Student: What are we starting from, and how does the minibinder sit on its target, an FRG domain-containing protein from Paenibacillus?

Target: MAFSEELINFLNDVQAFQQTHMPYQLWYRGQGVDKPLNSGLFRLNITSLEELKNLERNAYFMFRNLGQPLLKKETDFELLNIMQHHGVKTRLLDWTPSLLIAIYFALEEADSPVLWLLSPNKMNKILINEDSIPTPPFNMSYENAISNHEVILNSVAIHPTRNSPRQSVQQGFFTIQSDNQVPLELEHNELLTKSGSLKKILINETLKQDLKWYLQLNSVNYFSVYPDLEGLSRHINKFVFRS

Starting binder: MFFAKISIKQFKILFMGMEGDDPDAKPPKGITKELSKAKYKAFVKHYKKSDDFDKKELKKFEKQFKKHYKKNYL

Tutor: All structures and binding changes here are computed predictions, not observations. The binder's opening loop sets F2 and F3 against a hydrophobic target patch around F77 and M140. From its first helix, L14 touches target L127 and H188. From its second, K39 hydrogen bonds to target N180 and the backbone of I152 and L153.

Student: What does F2L/F3Y/L35A do?

Tutor: Predicted affinity decreases sharply. Leucine shrinks the side chain that met target Y142 and I176, tyrosine adds a hydroxyl near target V156, and alanine trims what rested on target D179. The hydrophobic fit may suffer, but no reliable pose emerges to show how.

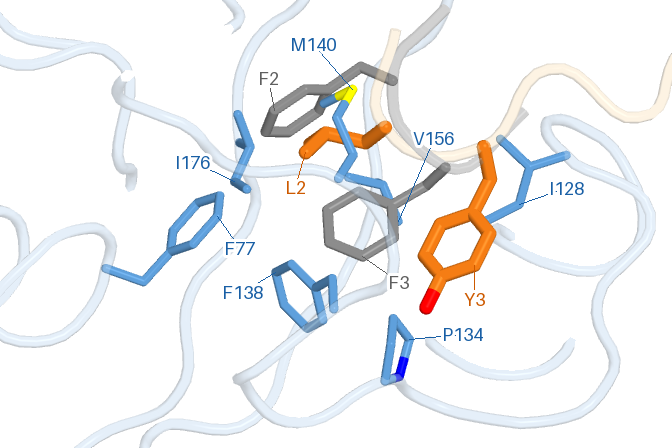
F2L and F3Y near target F77, F138, M140 and I176, with old side chains gray, new ones orange and target residues blue. Dashes in these pictures mark polar contacts in a single prediction; some don't hold up in repeat predictions, and the text doesn't count them.

Student: And K37L?

Tutor: It decreases predicted affinity. Neither residue at this second-helix position holds a target contact. Binder P28 loses its packing against target N189, but the contacts offer no direct explanation.

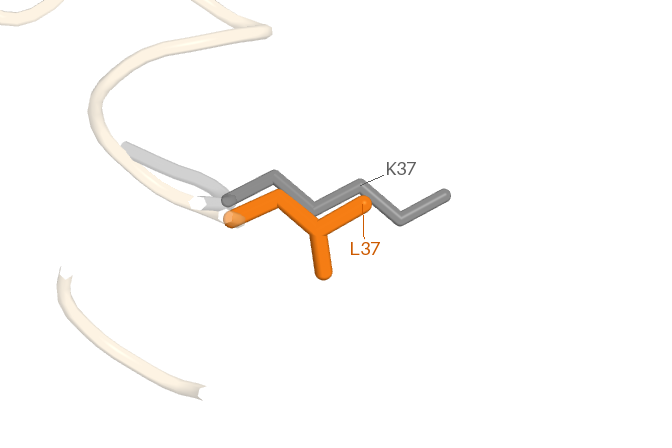
K37L, with no target residue near enough to draw.

Student: How about M1Y/F11L/K39M?

Tutor: There is a large decrease in predicted affinity, and the variant cannot be placed confidently. All three original residues touched target L153, binder F11 only faintly. Methionine cannot reproduce the side-chain hydrogen bonds of K39, a plausible cost, though the edits are not separated.

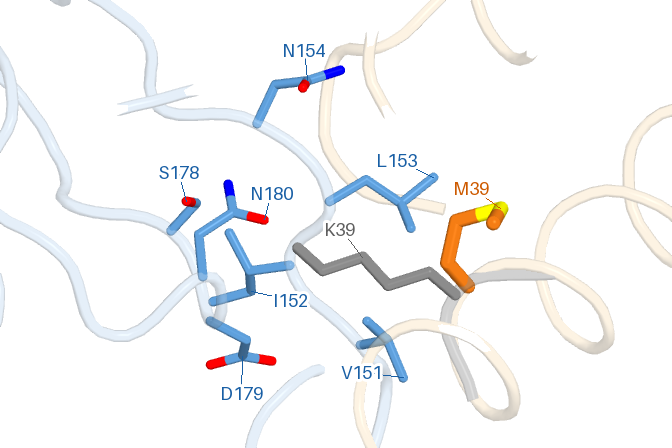
K39M beside target I152, L153, D179 and N180.

Student: What happens with K29L?

Tutor: Predicted affinity increases. The loop lysine only grazed target V182 and N189, whereas leucine settles against V182 and L186. A nonpolar side chain probably suits these nonpolar neighbors better. This becomes the best design so far.

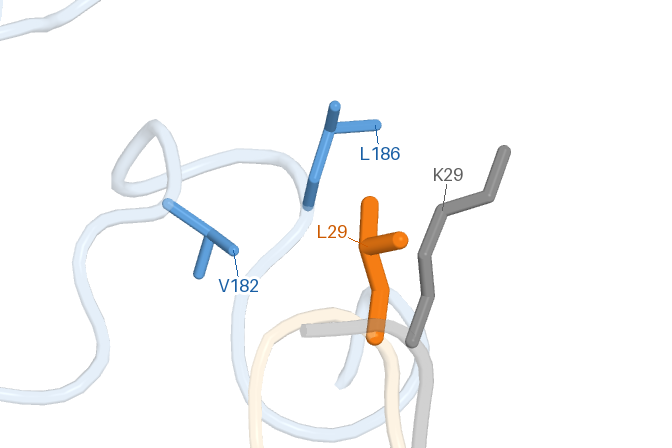
K29L with target V182 and L186.

Student: And adding P28I?

Tutor: Predicted affinity decreases greatly. Isoleucine touches target H188 and N189 just as proline did, and binder L29 even gains a backbone hydrogen bond to N189. The contacts don't explain the loss; perhaps proline's rigid ring holds this loop in shape.

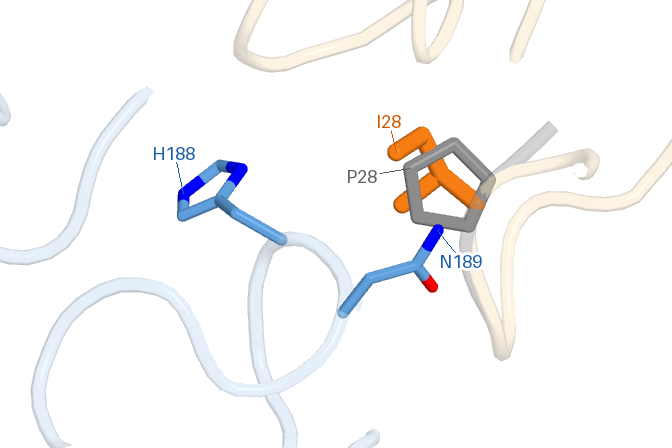
P28I next to target H188 and N189.

Student: What about M1A/L35A?

Tutor: The decrease in predicted affinity is large. In the best design so far, M1 lies against target M140, Y142, A145 and I152, and binder L35 against target D179. Alanines would offer much less packing surface at both sites, although the variant has no dependable pose.

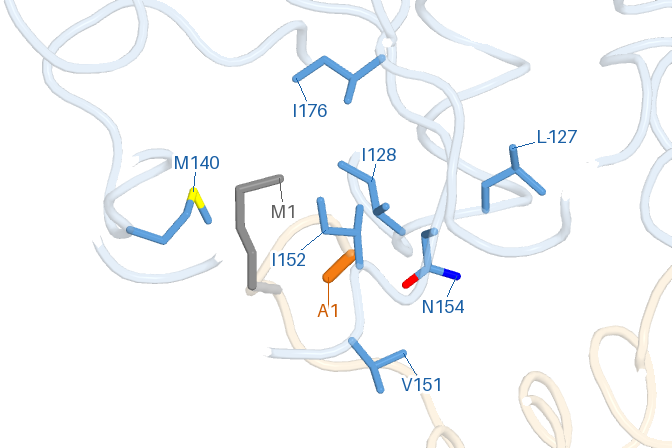
M1A, overlaid on the earlier design's pose, near target M140, V151 and I152.

Student: How does I6M/P28Y/A42V fare?

Tutor: Its predicted affinity decreases steeply, and its placement is uncertain. Binder I6 had packed against target I128, P28 against target H188 and N189, and A42 had brushed target V151. Losing proline may again unsettle the loop, but either other edit could contribute.

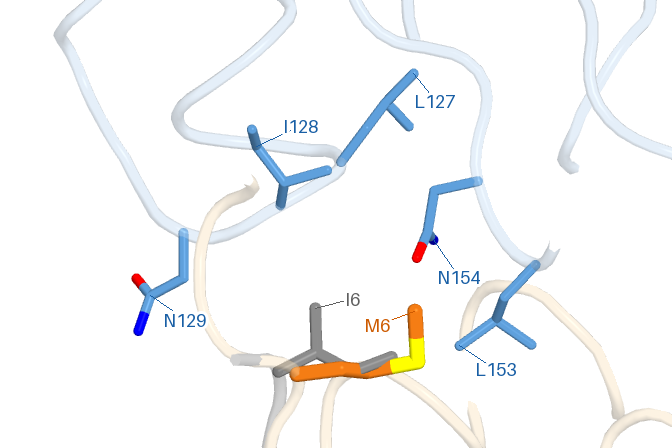
I6M, overlaid on the earlier design's pose, near target I128, N129 and L153.

Student: And L29Y/K39R?

Tutor: This pair strongly decreases predicted affinity. Tyrosine makes a backbone hydrogen bond to target N189 but gives up leucine's packing with V182 and L186. Arginine keeps the bond to target N180 but loses those to the backbone of I152 and L153. Either larger side chain may fit poorly.

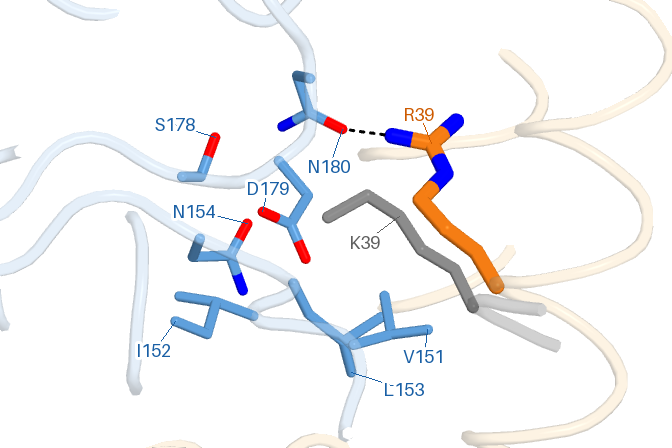
K39R beside target I152, L153 and N180.

Student: What comes of K5D/G30D?

Tutor: Predicted affinity decreases. Binder position 5 loses its light contact with target I128, N129 and E130, and its new negative charge might repel E130. In the loop between the helices, D30 gains packing and hydrogen bonds to the backbone of target H188 and N189. However, binder L29 comes away from target V182 and L186, which may outweigh those gains.

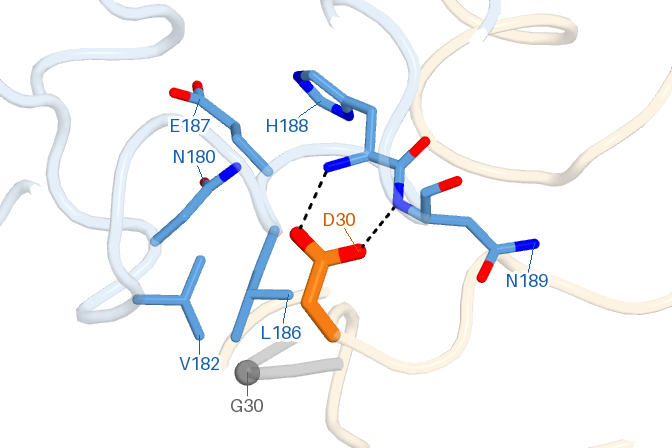
G30D among target V182, E187, H188 and N189.

Student: What about I13L/F15I?

Tutor: These edits increase predicted affinity. Both lie in the first helix. Position 13, previously without steady contact, now grazes target L191, while position 15 keeps target L153 and loses H188. The contacts don't readily explain the gain. Both edits join K29L in the best design so far.

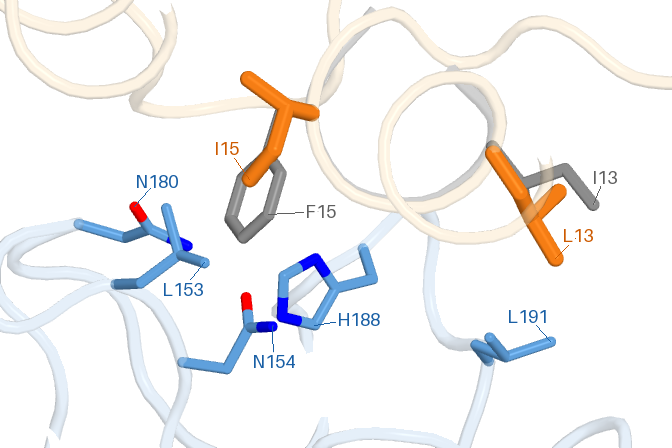
F15I and I13L with target L153, H188 and L191.

Student: And F2W/I15N/D24N?

Tutor: Predicted affinity increases, and all three carry forward. Tryptophan retains target F77, Y142, A145, I152 and I176, loses M140, and adds a hydrogen bond to the backbone of N154. Its ring NH offers a donor that phenylalanine lacks. Binder F3 also gains target I128. Binder N15 only skims target L153, where isoleucine packed, and loop position 24 has no steady contact either way. W2 is a plausible contributor, but its effect is not isolated.

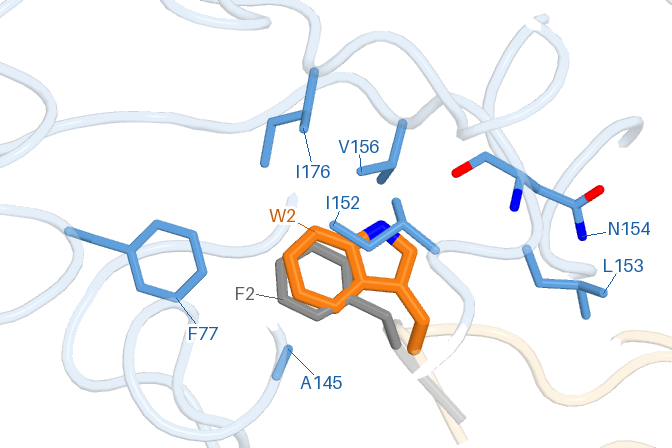
F2W among target F77, A145, I152, N154 and I176.

Student: What does I6F/F11D do?

Tutor: It brings a large decrease in predicted affinity. Phenylalanine loses isoleucine's packing against target I128, and aspartate loses the faint contact with target L153. A ring may be the wrong shape at position 6, or the new charge may disturb the first helix's packing.

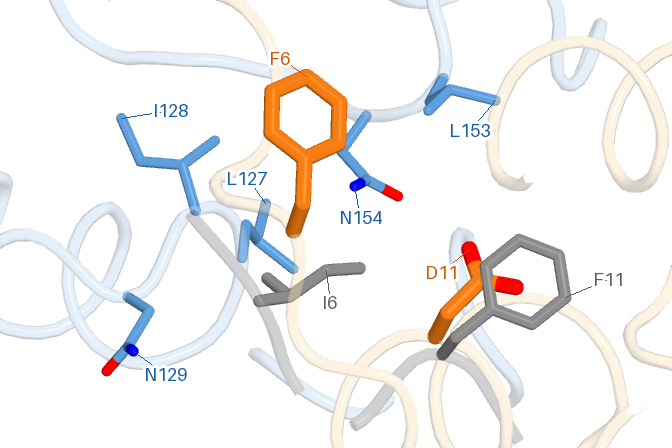
I6F and F11D near target I128, N129 and L153.

Student: How about W2F/G30Y?

Tutor: Predicted affinity decreases markedly, with no trustworthy pose. Phenylalanine removes the donor available to target N154, while tyrosine adds bulk where glycine barely reached target N180 and V182. Earlier designs docked with F2, which casts suspicion on G30Y without settling the matter.

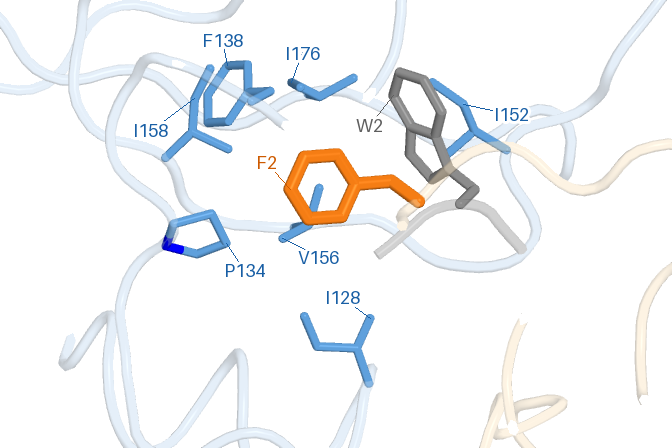
W2F near target I152, V156 and I176.

Student: And G30N alone?

Tutor: Predicted affinity decreases sharply, even though asparagine turns glycine's faint contacts into packing against target V182 and a hydrogen bond to the backbone of N180. Elsewhere, binder F3 loses target I128. Glycine may permit a loop shape that other residues strain, consistent with the aspartate and tyrosine variants.

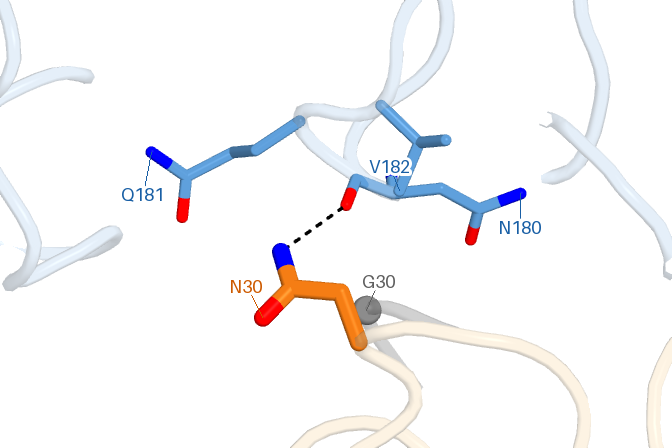
G30N beside target N180, Q181 and V182.

Student: What happens with F3D/L29I?

Tutor: The result is a decrease in predicted affinity. Binder F3 nestled among target F77, I128, P134, F138, M140 and V156, whereas aspartate merely brushes I128 and N139. Position 29 still meets target V182, so the likelier cost is trading a ring for a charge at a hydrophobic patch.

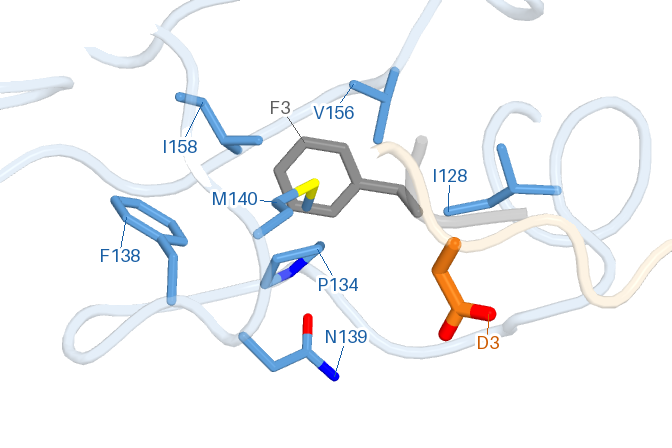
F3D among target I128, P134, F138, M140 and V156.

Student: And L13E/L35E/K39R?

Tutor: Predicted affinity decreases greatly, and no reliable pose remains. Glutamates replace leucines that lay near target L191 and D179, the latter inviting charge repulsion. Arginine may also miss lysine's bond to the backbone of target L153.

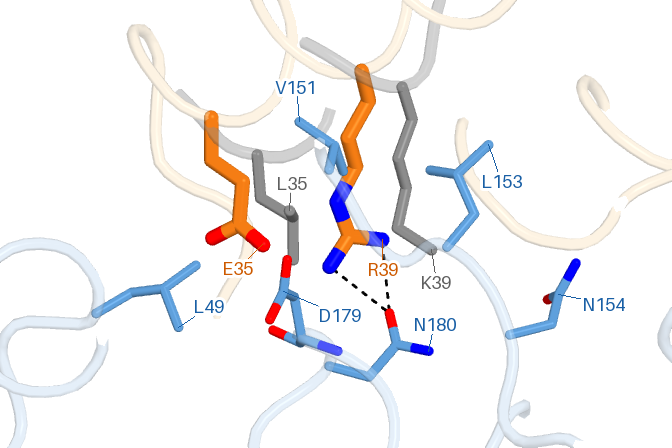
K39R and L35E near target L153, D179 and N180.

Student: What about I31L/K39L?

Tutor: It strongly decreases predicted affinity. Loop position 31 grazes target N180 either way. Binder L39 rests against target V151 and L153 but loses lysine's hydrogen bonds to L153 and N180, and binder L29 slips off target V182. This suggests that packing cannot substitute for those bonds.

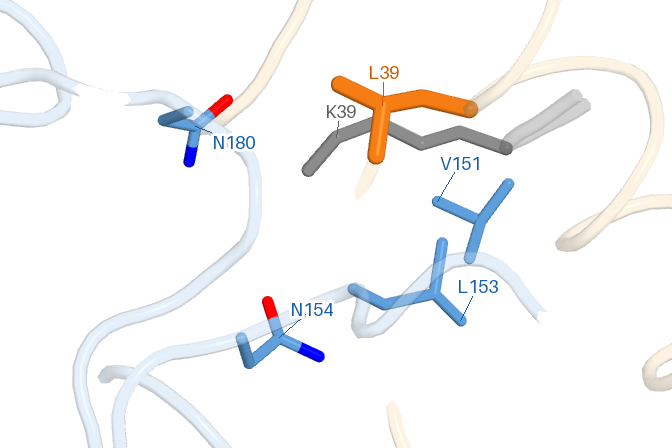
K39L beside target V151, L153 and N180.

Student: Which design comes out best overall?

Tutor: The one carrying F2W/I13L/F15N/D24N/K29L relative to the start. Its predicted affinity is far higher, and its interface is modelled with confidence.

Final binder: MWFAKISIKQFKLLNMGMEGDDPNAKPPLGITKELSKAKYKAFVKHYKKSDDFDKKELKKFEKQFKKHYKKNYL

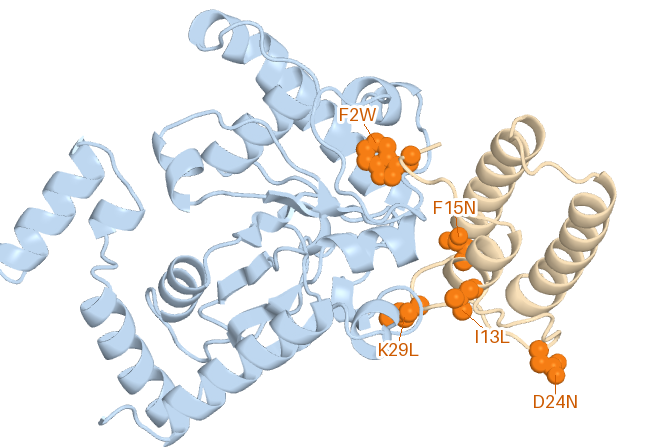
The whole final complex, with the target pale blue, the binder pale orange and side chains that differ from the start as orange spheres.

Student: So what does this target want from a binder?

Tutor: The predictions favor aromatics at binder positions 2 and 3 for the hydrophobic patch around target F77, with tryptophan at 2 also bonding to the target backbone. They favor leucine at 29 against target V182, the one gain traced to a single edit. Lysine at 39, bridging target L153 and N180, and aliphatic side chains at 6 and 35 also appear preferred, though that evidence comes from combined edits. Binder L14 contacts target L127 and H188 but is untested.

They also favor keeping binder P28 and G30, probably for loop shape, and avoiding acidic residues in place of hydrophobic contacts. Extra hydrogen bonds from the loop between the helices bring no predicted gain in these variants, so preserving its existing fit looks the better choice.